User: The target is a subfamily IIA HAD-superfamily hydrolase from the TACK group of archaea. Where does my nanobody sit on it?

Target: MIDASLFAFDVHGVFITRILDDPEVLGGHAVLEALKRMGRKIALIASGSNWSTKEYMERMRALGYLVDYDEVWPAARVAAIHLRRIFGKAHVLVLGERGLAEEIEAHGHVVVEDWRDAEAVAVGHDRGITFDKVTKAVRAVHAGAYFLAVNKVRWYYMPGEGPIMSPGAIVAAIEYQTRREAVVVGKPSPIHFIEVLSHFGVMPQDAVMVGDDVEADMMPARSLGMKTVLINFEKRGDKQSWPRGLVDLVLNHVDELAKFIKG

Starting nanobody: DVQLVESGGGLVQAGGSLRLSCAASGFTFSSTPMYWGRQAPGKGREWVSGITYDGSFTAYASSVKGRFTISRDNAKNTLYLQMNNLKPEDTALYYCAKYLDTGGKAIRYWGQGTQVTVSS

Computed backbone of the complex, before any changes:
């Protein structure tokens, strides 16, 4: 039995496929609703920065998931909150798409275009990345701007195209030039999990992470003292191994979780 | 008043088509994600298709993908489901649904549904 007051879920590989623009629903509607009826707290932890928290919520609702705004935790949200903790209100040079910029502005920050004005540089997924954007980021970071990344993922996979550039490559270019390491806020960073736990007021040992990725989900959650449930998603395309004690429960499908939760 | 009123169901032979409508009132339809669900006899409700407020994102259950098309007309406060190449297993009560945020908590509203029966 998994007894926790907070159930944190990875989204891709658990509720939907890992295809960014054309997701396939895997299930989980009934188990999510059952947890909410039992009075359990829910968090959807996502590594992406393509969409604001509001847009993520709306897309999940269109897919039939009964989720509230406070339950949706993309890395972009964590980035904006992290910056608020450091600066209160920051001037931020954004290397990212609309969703990251919108999220940052929604938290009271100012998105700037001139690197001279930047107190921080926030890097996310950016399909419109250019030499000029990277140059501006390098200049700002070299001049002392806070260097933040939503994640350092090596690969995203696009239908029909295969692997594409991801935030890790952009971050690496800036790190190489500046010799400054980015502060990473999105999972596997513990910051992502800590922000969620803090928001709900839940101790790690009273929380569980449900995810499909040993390194991104299981390892960081376990290192904080959270319970761990691995979804062994068949269509993931790779095999994973893990040390004894890392994973408390292995499931083949998120709907199987219903057998392990108790009112 | 929130009201969701489905129509367009009926009896159709396998391979046929139907277009369902959901007339919405009592809320700001144009800012609300919507979806279609269905309930077959003796089974639980299942999600079928969903659409964001502006129509920029749509998605489908694997069992209907390629056969069903969701759309919306925000000027008419109406949600649609075009159902093509219908199969006997599509027989169900079809209903539209929305979420309403109250005090930060989502509440799900359902219509009464419209019956679709597909004969072989």
């Amino acid at each position: 039995m998994i007894d926790a007051s907070l159930f944190a879920f990875d989204v891709h590989g658990v509720f939907i496929t890992r295809i960014l623009d054309d997701p396939e629903v895997l299930g989980g509607h009934a188990v999510l609703e059952a947890l909410k009826r039992m009075g359990r707290k829910i968090a959807l932890i996502a590594s992406g920065s393509n969409w604001s928290t509001k847009e993520y919520m709306e897309r999940m609702r269109a897919l039939g998931y009964l989720v509230d705004y406070d339950e949706v935790w993309p890395a972009a949200r964590v980035a904006a909150i992290h910056l608020r903790r450091i600066f209160g209100k920051a001037h931020v040079l954004v290397l990212g798409e609309r969703g990251l910029a919108e999220e940052i502005e929604a938290h009271g920050h100012v998105v700037v275009e001139d690197w001279r004005d930047a107190e921080a540089v926030a890097v996310g997924h950016d399909r419109g990345i250019t030499f000029d954007k990277v140059t501006k980021a390098v200049r700002a970071v070299h001049a002392g701007a806070y260097f933040l990344a939503v994640n350092k993922v090596r690969w995203y996979y696009m239908p029909g195209e295969g692997p594409i550039m991801s935030p890790g490559a952009i971050v690496a270019a800036i790190e190489y030039q500046t010799r400054r390491e980015a502060v990473v806020v999105g999972k596997p960073s513990p910051i992502h999990f800590i922000e969620v736990l803090s928001h709900f007021g839940v101790m790690p040992q009273d929380a569980v992470m449900v995810g499909d990725d040993v390194e991104a989900d299981m390892m960081p959650a376990r290192s904080l003292g959270m319970k761990t449930v691995l979804i062994n998603f068949e269509k993931r395309g790779d095999k994973q191994s893990w040390p004894r004690g890392l994973v408390d429960l292995v499931l083949n499908h998120v709907d199987e979780l219903a057998k392990f939760i108790k009112g | 008043d929130v009201q969701l009123v489905e129509s367009g169901g009926g009896l159709v032979q396998a391979g046929g088509s139907l277009r369902l409508s959901c007339a919405a009132s009592g809320f700001t339809f144009s800012s609300t994600p919507m979806y279609w669900g269905r309930q077959a006899p003796g089974k639980g409700r299942e999600w079928v298709s969903g659409i964001t407020y502006d129509g920029s994102f749509t998605a489908y259950a694997s069992s209907v993908k390629g056969r069903f098309t969701i759309s919306r007309d925000n000027a008419k406060n109406t949600l649609y489901l075009q159902m093509n190449n219908l199969k006997p297993e599509d027989t169900a009560l079809y209903y539209c649904a929305k979420y309403l945020d109250t005090g930060g908590k989502a509440i799900r509203y359902w219509g009464q549904g419209t019956q679709v029966t597909v004969s072989s």

Reply: It covers a patch of helix and loop, mainly target residues Glu58 to Asp68, with parts of the stretch from Asp22 to Glu33. All structures and binding changes here are computed predictions, not observations. Numbering runs sequentially along each chain, without an antibody scheme.

User: Does phenylalanine in place of Tyr99 give the nanobody better affinity?

Reply: Yes, predicted affinity is better. In CDR3, tyrosine packs against target Arg61, Tyr65 and Leu66 and hydrogen-bonds to the backbone of Gly64 and Tyr65. Phenylalanine loses those bonds but extends the packing to Gly64, suggesting the ring matters more than the hydroxyl. This design becomes the parent sequence, the basis for mutation and comparison.

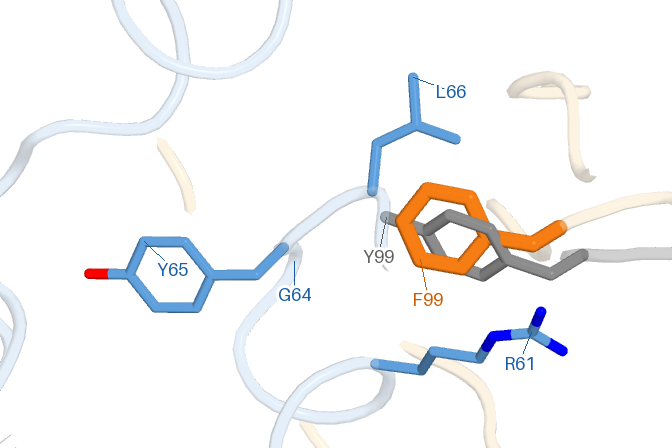
Phenylalanine (orange) in place of Tyr99 (gray), with target Arg61, Gly64, Tyr65 and Leu66 (blue). Throughout, dashed lines are the polar contacts of just the one model drawn; a bond that most other predictions lack is treated as absent in the text.

User: Where does phenylalanine in place of Ala106 stand relative to the parent sequence?

Reply: Far behind in predicted binding. This CDR3 alanine's backbone hydrogen-bonds to target Asp68. The ring instead lies against target Arg61, Leu66, Val67 and Asp68, and binder Asp101 loses its salt bridge to Arg61. The added packing apparently cannot repay those polar losses.

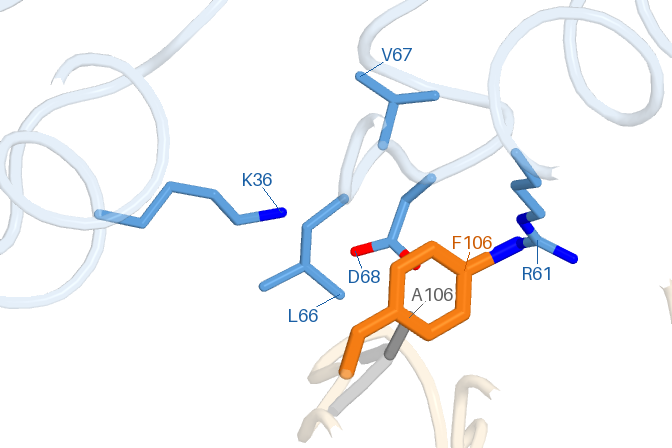
Phenylalanine in place of Ala106, with target Arg61, Leu66, Val67 and Asp68.

User: Before I order tyrosine in place of Arg108, does it hurt binding?

Reply: Yes, predicted binding suffers badly. This CDR3 arginine forms a salt bridge with target Glu33 and a hydrogen bond to the Gly64 backbone. With tyrosine, the nanobody cannot be placed reliably, so its contacts are unknown.

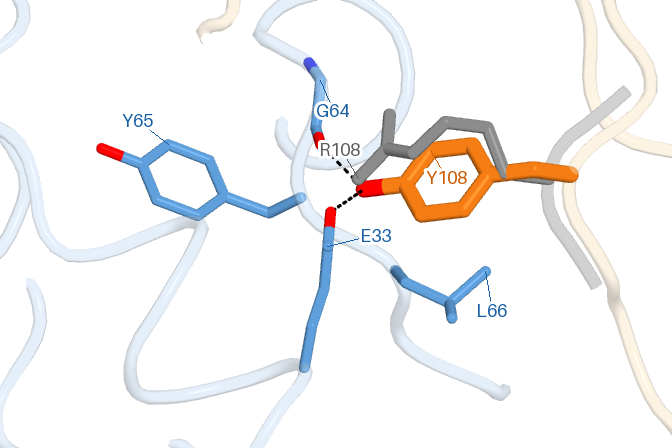
Tyrosine in place of Arg108, with target Glu33, Gly64, Tyr65 and Leu66.

User: Briefly, how does isoleucine in place of Arg108 change binding?

Reply: It erodes predicted binding. Isoleucine rests against target Glu33 but makes neither of arginine's polar bonds. A branched hydrocarbon is probably a poor neighbour for that carboxylate.

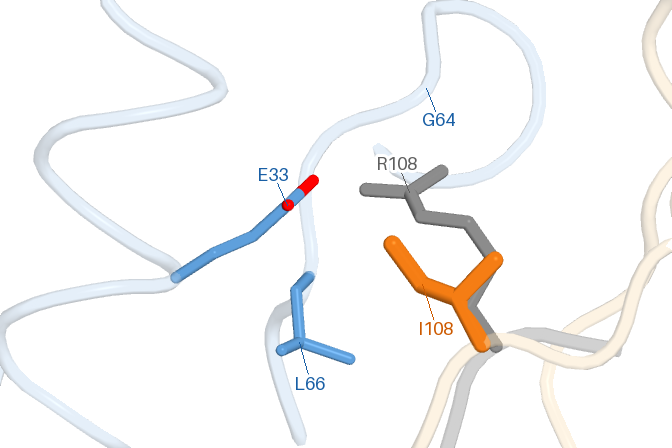
Isoleucine in place of Arg108, with target Glu33, Gly64 and Leu66.

User: With tyrosine in place of Lys105, does the nanobody attach better?

Reply: No, it is predicted to attach less well. Both residues only graze target Asp68 from CDR3, so the contacts do not explain the drop.

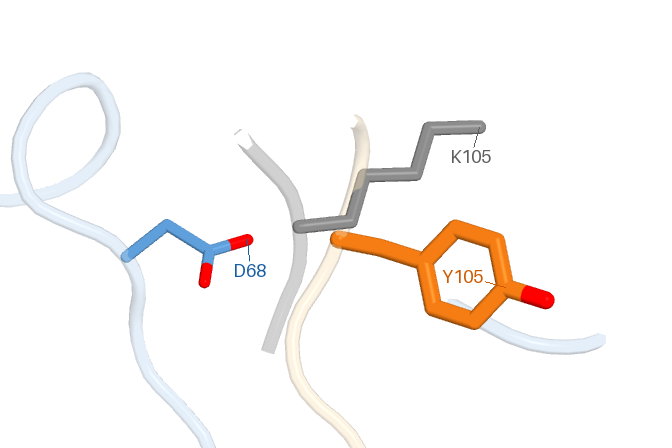
Tyrosine in place of Lys105, with target Asp68.

User: Does tryptophan in place of Pro33 give better affinity than the parent sequence has?

Reply: No, computed affinity is far poorer. The CDR1 proline sits against target Glu58 and Ala62. Tryptophan also reaches Arg59, and binder Trp47 gains target His29. However, binder Thr52 and Phe57 lose Arg59, and binder Phe99 loses target Gly64. The bulky ring seems to unsettle its neighbours.

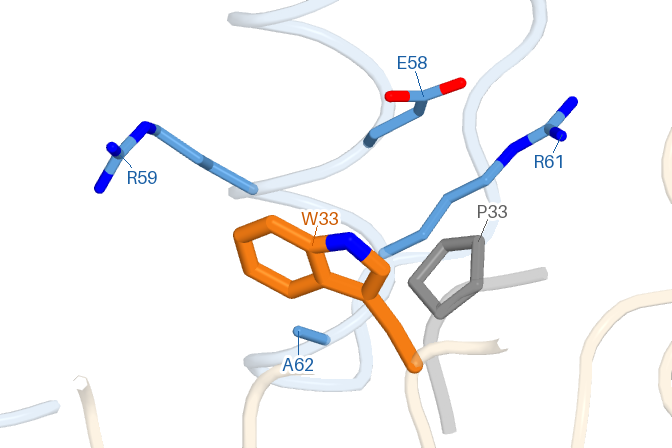
Tryptophan in place of Pro33, with target Glu58, Arg59, Arg61 and Ala62.

User: Where does the design with serine in place of Arg108 stand?

Reply: About level with the parent sequence in predicted binding. Serine gives up arginine's bonds and merely brushes target Glu33 and Leu66. The salt bridge therefore looks dispensable, perhaps because a small polar residue can stay comfortably hydrated here. The parent sequence keeps arginine.

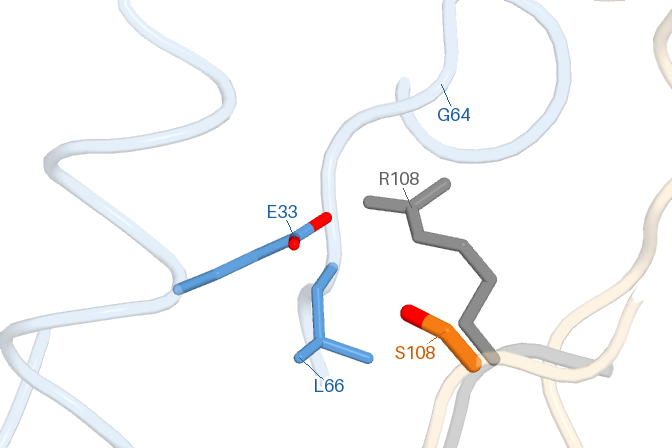
Serine in place of Arg108, with target Glu33, Gly64 and Leu66.

User: Before I order isoleucine in place of Lys105, does it hurt binding?

Reply: Yes, binding is expected to suffer. Like lysine, isoleucine has only marginal contact with target Asp68, leaving the cause unclear.

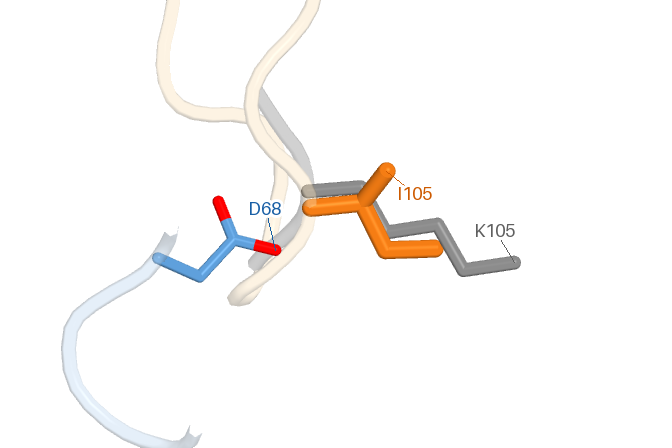
Isoleucine in place of Lys105, with target Asp68.

User: How does histidine in place of Lys105 change binding?

Reply: It leaves predicted binding about as is, with the same faint contact to target Asp68. Since tyrosine and isoleucine fare worse, this position may prefer hydrophilic side chains. Lysine stays.

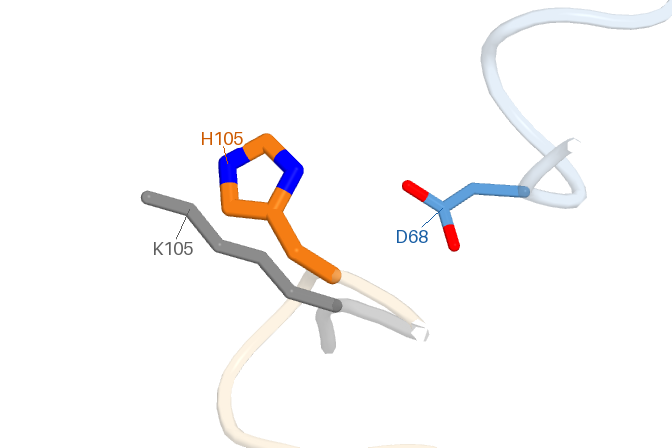
Histidine in place of Lys105, with target Asp68.

User: With arginine in place of Ser31, does the nanobody attach better than before?

Reply: Yes, it is predicted to attach better. This CDR1 serine has no lasting target contact, while arginine comes near target Lys54. Like charges should repel, so that contact does not account for the gain. The mutation joins the parent sequence.

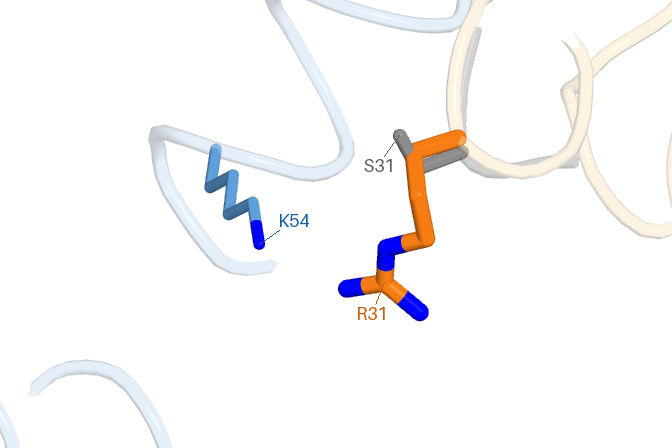
Arginine in place of Ser31, with target Lys54.

User: Does methionine in place of Gly50 give better affinity?

Reply: No, modelled affinity is much poorer. The CDR2 glycine just skims target Ala62, whereas methionine presses on target His29 and Gly64, and the nanobody shifts. Binder Pro33 trades target Glu58 for Gly64, and binder Trp47 loses target Val25. Binder Tyr35 swaps its Gly64 packing for a hydrogen bond to that backbone and contact with target Leu66. The original fit probably lacks room for methionine.

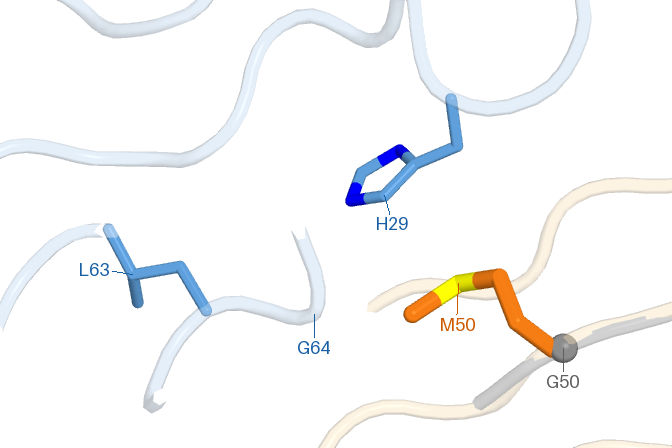
Methionine in place of Gly50, with the old binder overlaid on the new pose, and target His29, Leu63 and Gly64.

User: Where does serine in place of Tyr35 stand against the parent sequence?

Reply: Far behind in predicted binding. This CDR1 tyrosine lies against target Gly64, and with serine no dependable arrangement of the complex emerges. Glycine leaves its backbone open to a flat ring, and serine is probably too short to cover it.

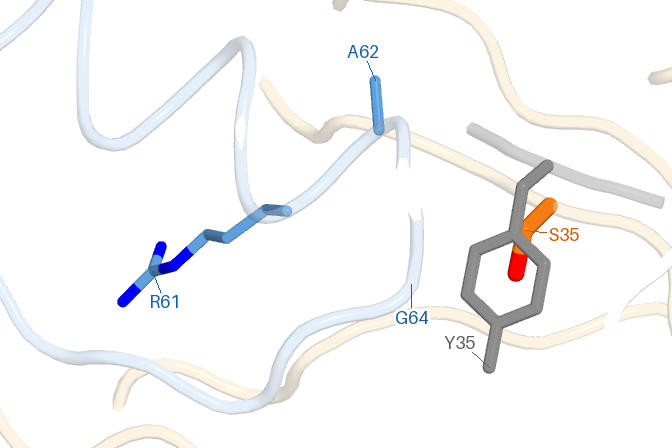
Serine in place of Tyr35, with target Arg61, Ala62 and Gly64.

User: Before valine in place of Arg108 goes on the order sheet, does it hurt binding?

Reply: Yes, predicted binding suffers greatly. Valine loses arginine's bonds and scarcely reaches target Glu33 and Leu66. Serine does the same without penalty, so lost bonds alone cannot explain this. Taken with isoleucine and tyrosine, it suggests that hydrophobic bulk suits this spot poorly.

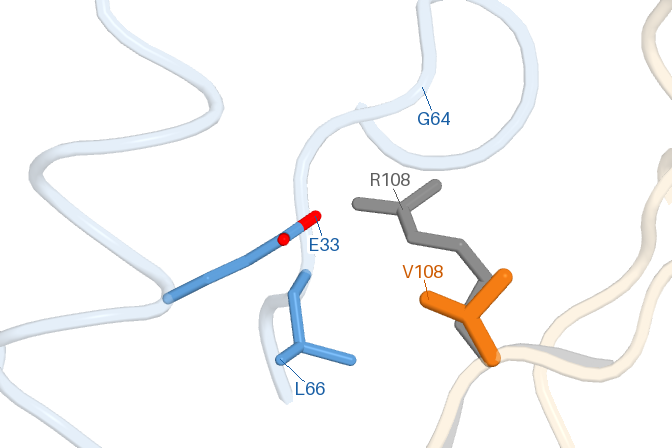
Valine in place of Arg108, with target Glu33, Gly64 and Leu66.

User: How does leucine in place of Gly104 change binding?

Reply: It erodes computed binding. Either residue hardly meets target Asp68, so the contacts offer no reason. CDR3 may need glycine's backbone flexibility here.

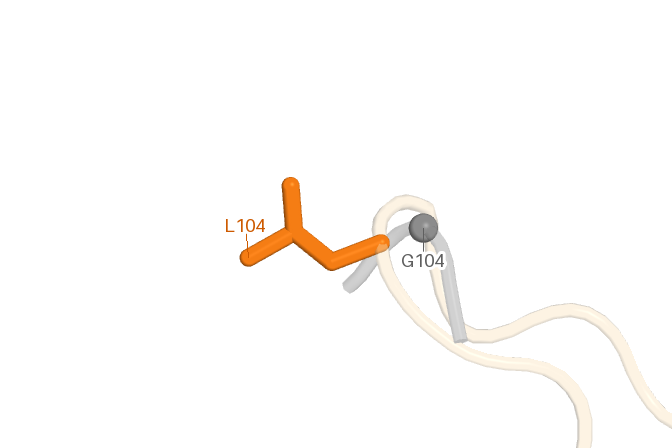
Leucine in place of Gly104, with no target residue near enough to draw.

User: With glycine in place of Tyr53, does the nanobody attach better?

Reply: Yes, it is expected to attach better. The CDR2 tyrosine leans on target Glu58, while glycine makes no consistent contact. Meanwhile, binder Pro33 gains packing against target Arg61, and binder Phe57 against target Ala62. Removing the ring may let them settle onto the helix. The parent sequence takes this mutation.

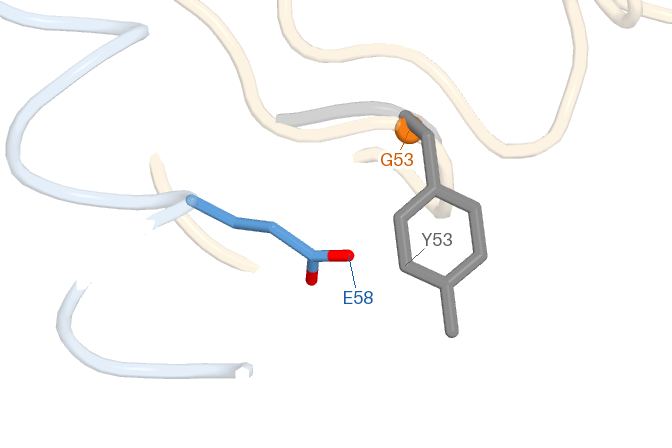
Glycine in place of Tyr53, with target Glu58.

User: Does tryptophan in place of Phe99 give better affinity?

Reply: No, predicted affinity is poorer. Both rings meet target Arg61, Gly64, Tyr65 and Leu66, so the contacts do not separate them. As tyrosine also trails phenylalanine, a compact, nonpolar ring may fit best.

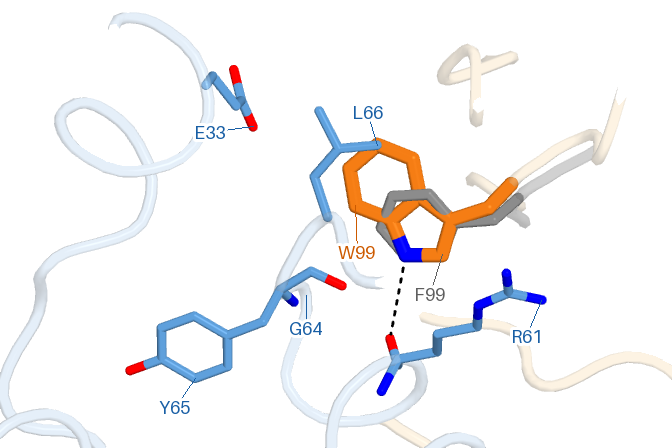
Tryptophan in place of Phe99, with target Glu33, Arg61, Gly64, Tyr65 and Leu66.

User: Which design ranks best overall?

Reply: The one with arginine in place of Ser31, glycine in place of Tyr53 and phenylalanine in place of Tyr99. Its predicted binding is far better than the starting nanobody's, and its interface is modelled with confidence.

Its sequence: DVQLVESGGGLVQAGGSLRLSCAASGFTFSRTPMYWGRQAPGKGREWVSGITGDGSFTAYASSVKGRFTISRDNAKNTLYLQMNNLKPEDTALYYCAKFLDTGGKAIRYWGQGTQVTVSS

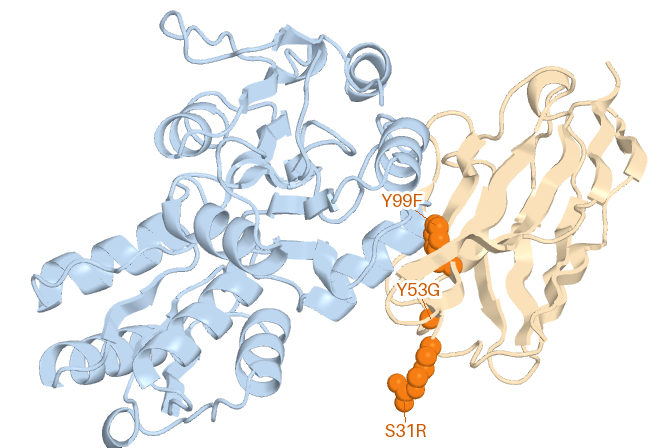
The final complex, with the target pale blue, the binder pale orange and the side chains that differ from the start as orange spheres.

User: What does this target want from a binder?

Reply: The predictions favor close, largely aromatic packing over target Glu58 to Leu66. On the binder, that means phenylalanine at 99, Tyr35 over target Gly64, and small residues at 33, 50 and 53. Binder Trp47, Thr52 and Phe57 complete the packing, though no mutation tests them.

Polar contacts surround this core. Binder Lys65, Asp101 and Arg108 pair with target Asp22, Arg61 and Glu33 respectively, and the binder's Ala106 backbone bonds to target Asp68. The predictions favor arginine or serine at binder position 108, lysine or histidine at 105, glycine at 104 and, for unclear reasons, arginine at 31.

They disfavor bulk at binder positions 33, 50 and 106, hydrophobic replacements at 104, 105 and 108, a larger ring at 99, and loss of the ring at 35. Extra contacts from one side chain seem to offer little when they cost its neighbours their own.